# Side-chain preferences of a minibinder against glutathione peroxidase

The binding site on this glutathione peroxidase consists mostly of loops, in which aromatic and aliphatic side chains lie beside lysine, arginine and exposed backbone. A binder has to cover the nonpolar groups while leaving the polar ones with either water or a suitable partner. The binder examined here has 74 residues and meets the site with two helices and the loop that connects them. All structures and outcomes are computed predictions, untested by experiment.

Target sequence: MSKFYALKAQTKSGADFPFSDLKGKVVIIVNTATKCGLTQSGLSGLEELYKKYHADGLEIIGFPCNQFLNQNPETDEEGENFCKLNYGVTFPFMKKCEVNGPNTHPVFDYLKNEKPGIFGLTRIKWNFTKFLIDKEGNVVERYSPSTNPAKLEPKIKELLKA

Starting binder sequence: GLSDEEKHYIYAHRMIQYAYEQLDRVGREMGATRVNDKIVEEMMDELLEMLAKRAPRKDVLRTMDRHLRRLRAQ

Folding the sequences together gives this model.
Amino acid sequence: MSKFYALKAQTKSGADFPFSDLKGKVVIIVNTATKCGLTQSGLSGLEELYKKYHADGLEIIGFPCNQFLNQNPETDEEGENFCKLNYGVTFPFMKKCEVNGPNTHPVFDYLKNEKPGIFGLTRIKWNFTKFLIDKEGNVVERYSPSTNPAKLEPKIKELLKA
Amino acid sequence: GLSDEEKHYIYAHRMIQYAYEQLDRVGREMGATRVNDKIVEEMMDELLEMLAKRAPRKDVLRTMDRHLRRLRAQ
Repeated sequence: MSKFYALKAQTKSGADFPFSDLKGKVVIIVNTATKCGLTQSGLSGLEELYKKYHADGLEIIGFPCNQFLNQNPETDEEGENFCKLNYGVTFPFMKKCEVNGPNTHPVFDYLKNEKPGIFGLTRIKWNFTKFLIDKEGNVVERYSPSTNPAKLEPKIKELLKA
Repeated sequence: GLSDEEKHYIYAHRMIQYAYEQLDRVGREMGATRVNDKIVEEMMDELLEMLAKRAPRKDVLRTMDRHLRRLRAQ
């Protein structure tokens, strides 16, 4: 059993979202922002994937993060409403969190250590870093902030067939 | 056009990308299989804080160079 399924996150209301509910799904975990230059392409591209593959077993979970130039200052409720109204986002968001430093969210701490960068560097570099998880809970890839979500599609299709 | 905020965001993202390119270069020059993570974390935290406060470009670059020299000394 992958340690990924022992993780959990909190919704904006503070309710638990246990990752054991993600068993058998292909999952994208992404740190998000509302006010950065990657927000439109990042969110719209992820929503396109979500609409196309959610019924086939794709889940996408956004984690709002304010650590990159304060580009997510809104409350969790305001930020979710903003994304829904402006980008048509239908995938879920969790409570705002930190992805670097001593207060790193346990999900990102796990993902960073499973898929570090070059020279073993784990630090999340910027808004819209994406982690792709297969149906068995293995972290299979880490994608840079600048990678357009559409570029994940071939791997998503491959993992969904497994 | 782009607002001043959007222009600054693009500049800051590019500066952080550049910092990682320099870390990669230093790691290759040293022949290291990994670099000192503590120095990298201090560097990136300081650079992000400076960029958030809109520190002059030359001061950001000077700070980056100081940390890169610290890495080479390890």

Each variant is made from the best design so far and compared with it.

## The connecting loop and its two helices

A32R, in the binder's connecting loop, is expected to reduce affinity. The original alanine only grazes target F119, and the arginine variant cannot be placed reliably on the target. A long, charged side chain may be a poor neighbour for this nonpolar patch.

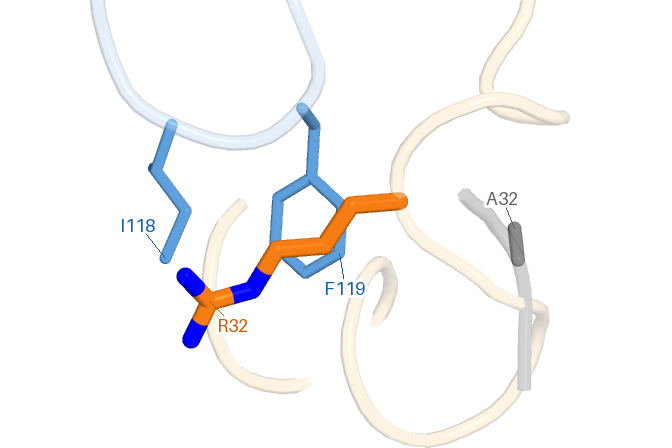
A32R, overlaid on the earlier design's pose, with the old side chain in gray, the new one in orange and target I118 and F119 in blue. In every panel, a dashed line is a polar contact in that particular model; the text counts only contacts that most of the models share.

L48I, on helix 2, is inferior by the score. Leucine rests against target F68 and W126, whereas isoleucine yields no dependable binding geometry. The two are equal in size and both hydrophobic, so the position of the side-chain branch probably matters.

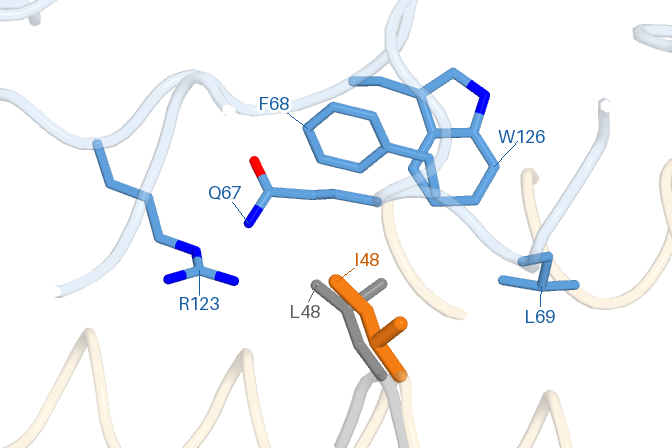
L48I with target Q67, F68, L69, R123 and W126.

On helix 1, Y9H is expected to reduce affinity. The tyrosine lies against target C36, G37, Q71 and W126 and forms a hydrogen bond to W126. With histidine the arrangement of the complex is uncertain, so the loss cannot be traced to any one contact.

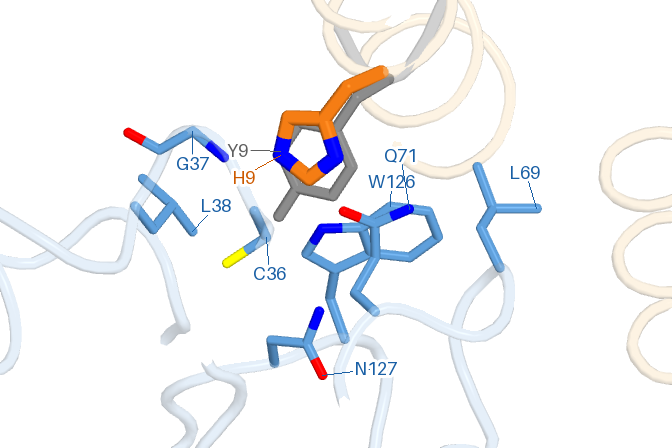
Y9H, overlaid on the earlier pose, with target residues including C36, G37, Q71 and W126.

E41R, on helix 2, is far inferior by the score. The glutamate leans on target R123 and forms a salt bridge with it, and reversing the charge leaves no credible model of the complex. Repulsion between the two arginines is the likely cause. The starting sequence remains the best design so far.

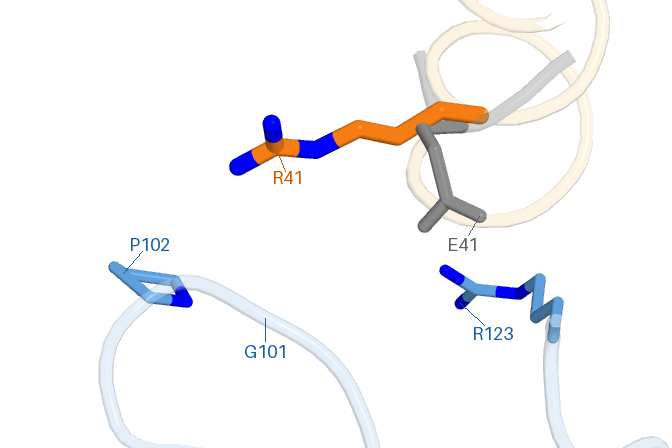
E41R with target G101, P102 and R123.

## The target loop from I118 to K125

D24E, on helix 1, is expected to enhance affinity greatly and is carried forward. Aspartate scarcely reaches target I118 and F119, but glutamate lies against both and forms a salt bridge with target K125. The charge is unchanged, so the benefit probably comes from the reach of one extra methylene group. Elsewhere, binder L23 gains contact with target L121. Binder Y9 picks up target L69 while losing C36, G37 and its hydrogen bond to W126.

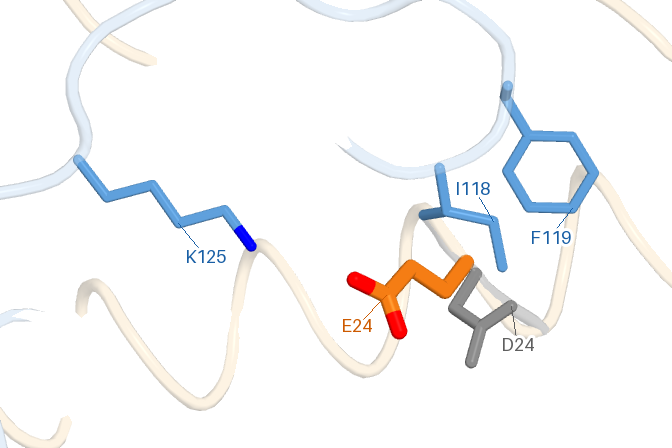
D24E with target I118, F119 and K125.

G27V, about one turn further along helix 1, is far inferior by the score. Glycine makes only a glancing contact with target F119, and the valine variant has no well-defined position on the target. There may be too little room here for a branched side chain.

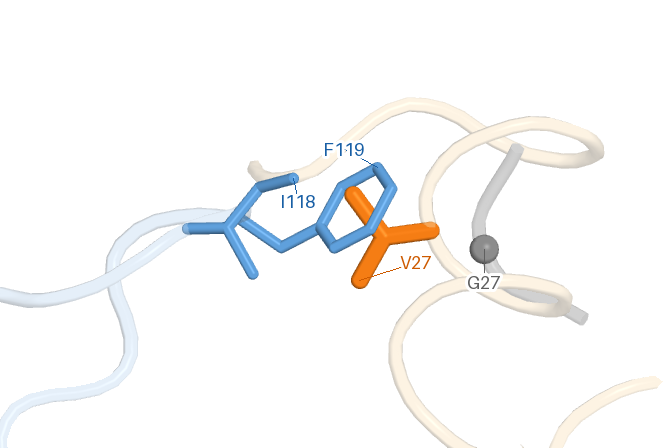
G27V, overlaid on the earlier pose, with target I118 and F119.

On helix 2, M44E is expected to reduce affinity sharply. Methionine lies along target R123. Glutamate keeps that contact and adds a salt bridge, while binder Y9 gains contact with target K35, so the contacts alone do not explain the loss. One possibility is that another carboxylate close to binder E41 and D45 costs more in repulsion and desolvation than the salt bridge returns.

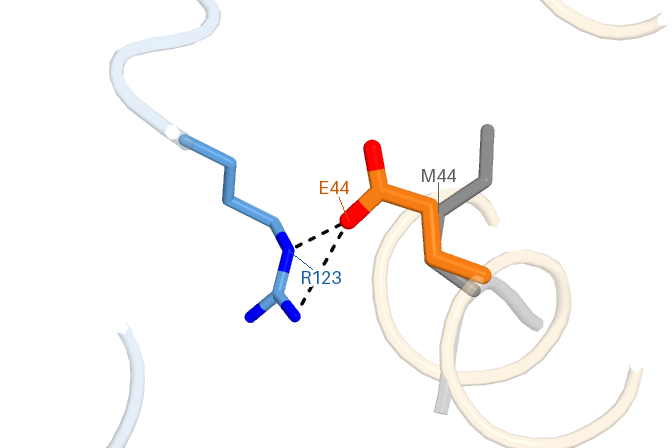
M44E beside target R123.

D45Y, at the next position, is far inferior by the score. Aspartate forms a salt bridge with target R123, and no trustworthy binding geometry emerges with tyrosine. The lost charge, the added bulk or both could be responsible.

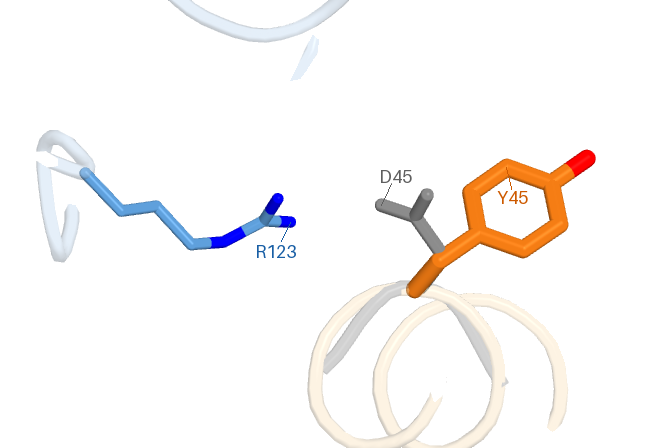
D45Y, overlaid on the earlier pose, with target R123.

## The patch at target F68, L69 and Q71

Y9R, on helix 1, is expected to leave affinity about unchanged and is not retained. In the best design so far, the tyrosine touches target L69 and Q71. Arginine keeps Q71 and trades L69 for target K35, while binder L48 picks up the contact with L69. These exchanges appear to balance.

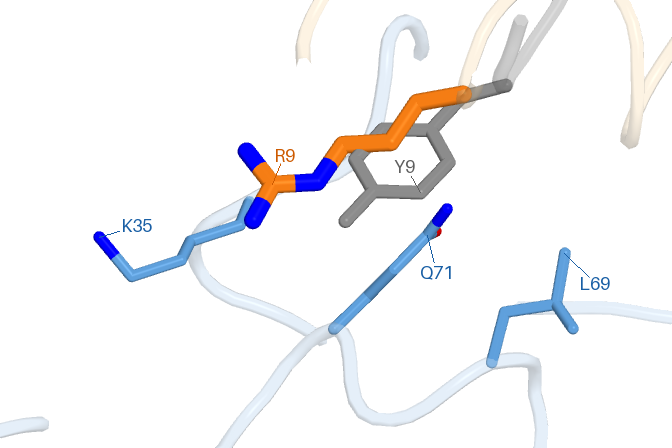
Y9R with target K35, L69 and Q71.

A12I, also on helix 1, is expected to reduce affinity substantially. Alanine and isoleucine both touch target L69, and binder Y9 even recovers its contacts with target C36 and G37 and its hydrogen bond to W126. None of this accounts for the decline. Isoleucine may crowd a spot where the helix passes close to the target, and it also favors helices less than alanine does.

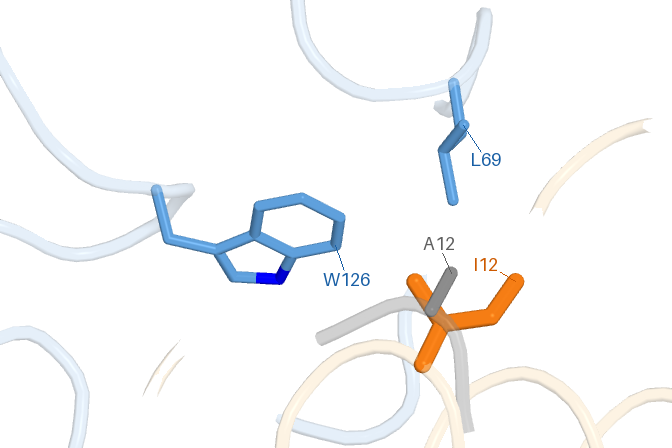
A12I with target L69 and W126.

L48Y, on helix 2, is far inferior by the score. Leucine contacts target F68 at this stage, and the tyrosine variant cannot be positioned with confidence. Together with L48I, this suggests a space suited to the shape of leucine, which neither its isomer nor a larger ring reproduces.

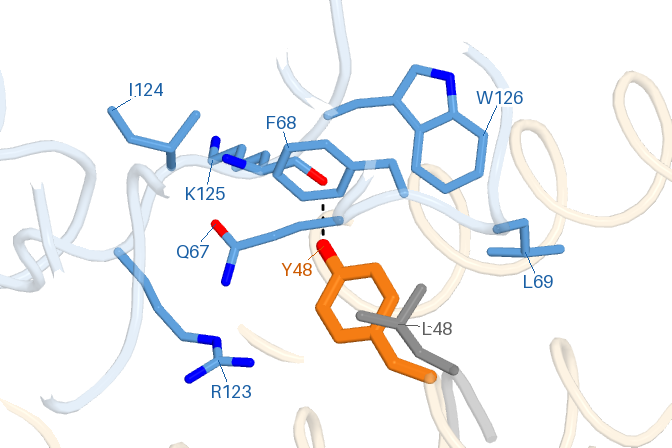
L48Y with target residues including F68, L69, R123 and W126.

## Helix 2 against target T122 and R123

E41N is superior by the score and joins D24E in the best design so far. Glutamate's packing and salt bridge with target R123 give way to a hydrogen bond between the asparagine and the same arginine. A salt bridge therefore seems unnecessary at this position. The shorter side chain may simply fit better beside R123.

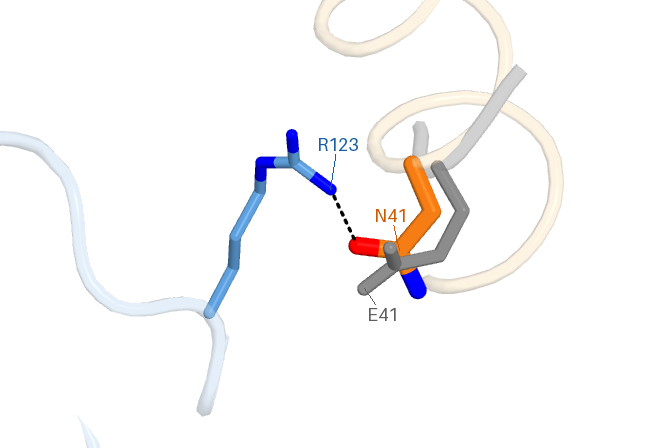
E41N beside target R123.

D37E, near the beginning of helix 2, is expected to enhance affinity and is also kept. Aspartate only brushes target G120 and L121. Glutamate settles against target L121 and T122, with hydrogen bonds to the T122 side chain and to the backbone of T122 and R123. The added length plausibly brings the carboxylate within range of these donors. Binder Y9 also regains target C36 and W126, including the hydrogen bond to W126, while binder L51 loses contact with target L69.

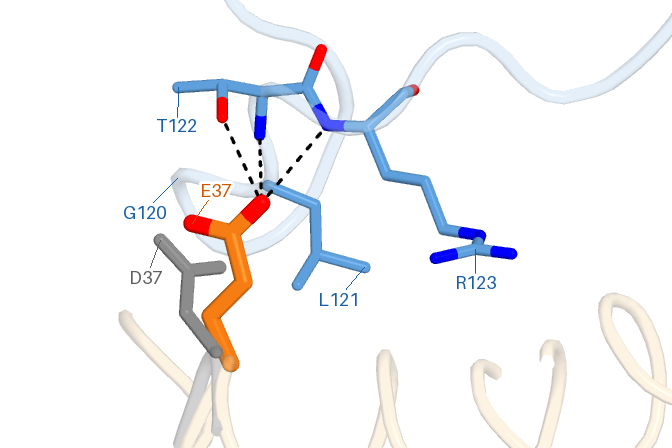
D37E with target G120, L121, T122 and R123.

N41D is about equal by the score, so asparagine stays. The hydrogen bond to target R123 becomes a salt bridge, with no evident benefit. Aspartate matches asparagine, which had surpassed glutamate, so length seems to matter more here than the choice between a neutral and a negative group.

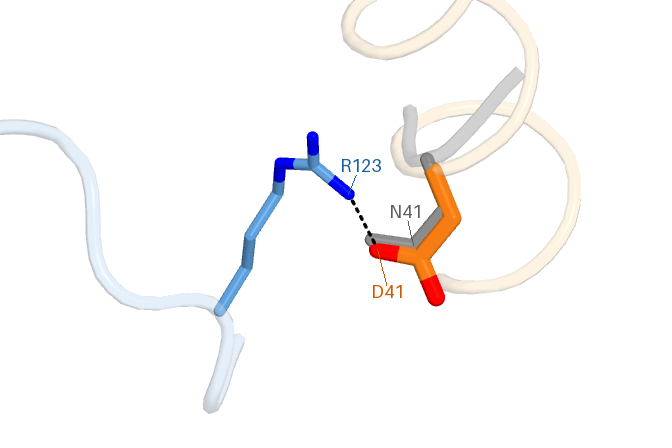
N41D beside target R123.

## Helix 1 and the middle of helix 2

A12M, on helix 1, is inferior by the score. Like alanine, methionine touches target L69, and it finds no further partner. Methionine is unbranched and well suited to helices, so size is the simplest explanation that covers both this variant and A12I, although the contacts do not demonstrate crowding.

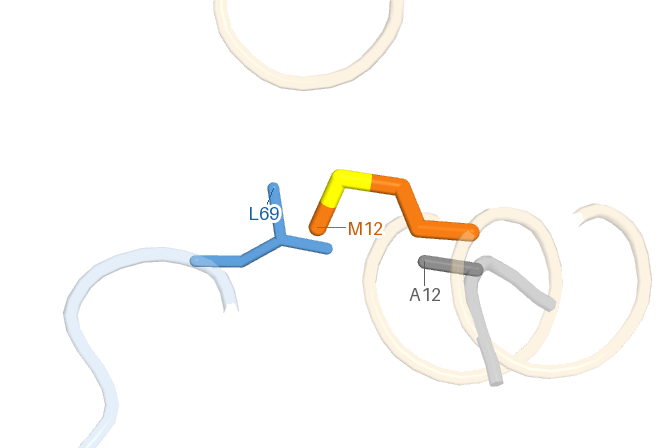
A12M beside target L69.

With Y9F, expected affinity is essentially unchanged, and tyrosine is retained. Tyrosine now contacts target C36, G37, Q71 and W126, with hydrogen bonds to W126 and N127. Phenylalanine loses those bonds and G37, keeps the other contacts and adds target L69. The hydroxyl group apparently contributes little on balance, perhaps because water serves its partners equally well.

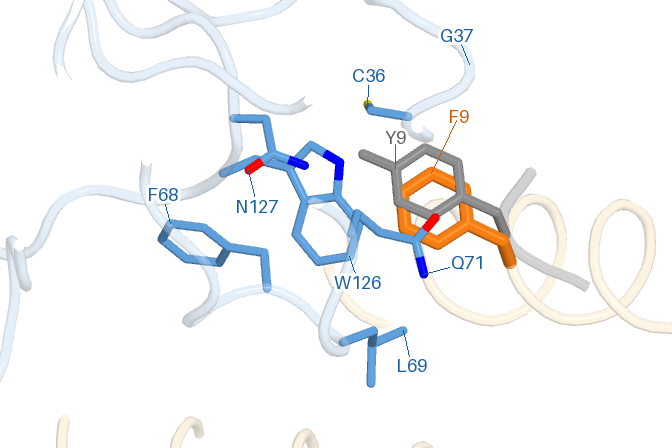
Y9F with target residues including C36, L69, Q71, W126 and N127.

M44Y, on helix 2, is expected to reduce affinity greatly. Both side chains lie against target R123, but contacts shift elsewhere. Binder Y20 gains target I118 and binder L51 gains target L69, while binder Y9 loses target C36 and W126, including the hydrogen bond to W126. The rigid ring may change how the binder sits, where flexible methionine can adapt to the arginine.

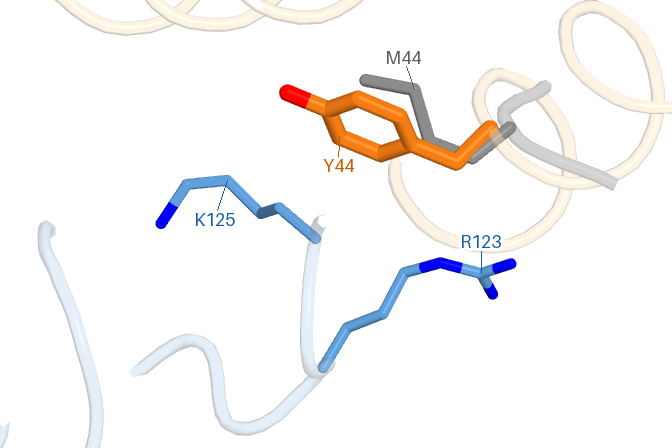
M44Y with target R123 and K125.

Y9Q, on helix 1, is comparable by the score and is not carried forward. Glutamine touches only target Q71, to which it forms a hydrogen bond, and gives up tyrosine's contacts with target C36, G37, W126 and N127. An aromatic ring thus appears dispensable. The contacts do not explain why histidine, tested in the starting design, fares worse.

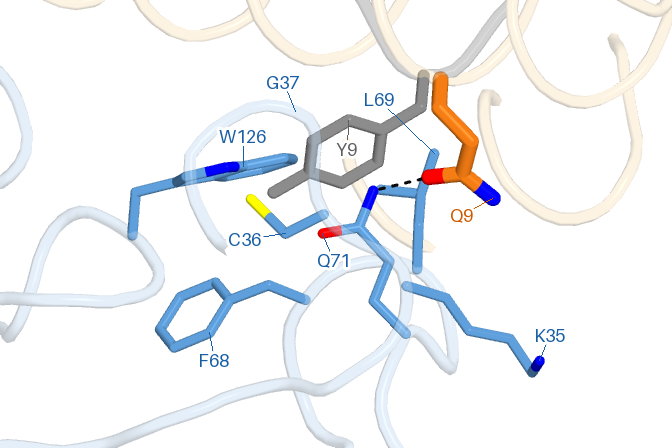
Y9Q with target residues including C36, G37, Q71 and W126.

## The interface as a whole

The best design overall carries D24E+D37E+E41N. It is far superior to the starting design by the score, and its interface is predicted with confidence.

Final binder sequence: GLSDEEKHYIYAHRMIQYAYEQLERVGREMGATRVNEKIVNEMMDELLEMLAKRAPRKDVLRTMDRHLRRLRAQ

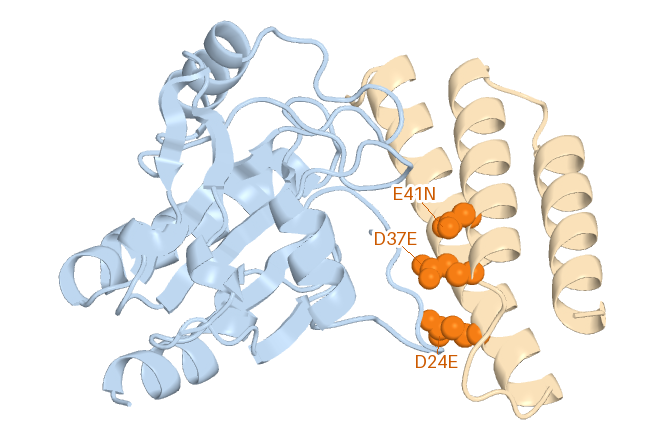
The final complex, with the target in pale blue, the binder in pale orange and the side chains of D24E+D37E+E41N as orange spheres.

The predictions favor a binder that engages the target loop from I118 to W126 with polar side chains of suitable length. Glutamate is preferred to aspartate at binder position 24, where it reaches target I118, F119 and K125, and at position 37, where it reaches the backbone of target T122 and R123. Around target R123, the favored binder residues are a short asparagine or aspartate at 41, a flexible, nonpolar methionine at 44 and an aspartate at 45.

Nonpolar contacts surround these groups. Binder L23, V35 and V40 cover target L121, and V35 also forms a backbone hydrogen bond with target F119. Binder H13, I16 and L48 meet target W126, and binder Y20 rests on target K125. Of these binder positions only 48 is varied, and there leucine is favored over isoleucine and tyrosine. Binder position 9 is comparatively tolerant despite its broad contact, accepting phenylalanine, glutamine or arginine in place of tyrosine.

The predictions favor keeping binder A12, G27 and A32 small. They disfavor histidine at 9, a positive charge at 41, glutamate or tyrosine at 44, and tyrosine at 45. Across this site, a side chain's fit appears to be a better guide to predicted affinity than whether it adds a salt bridge.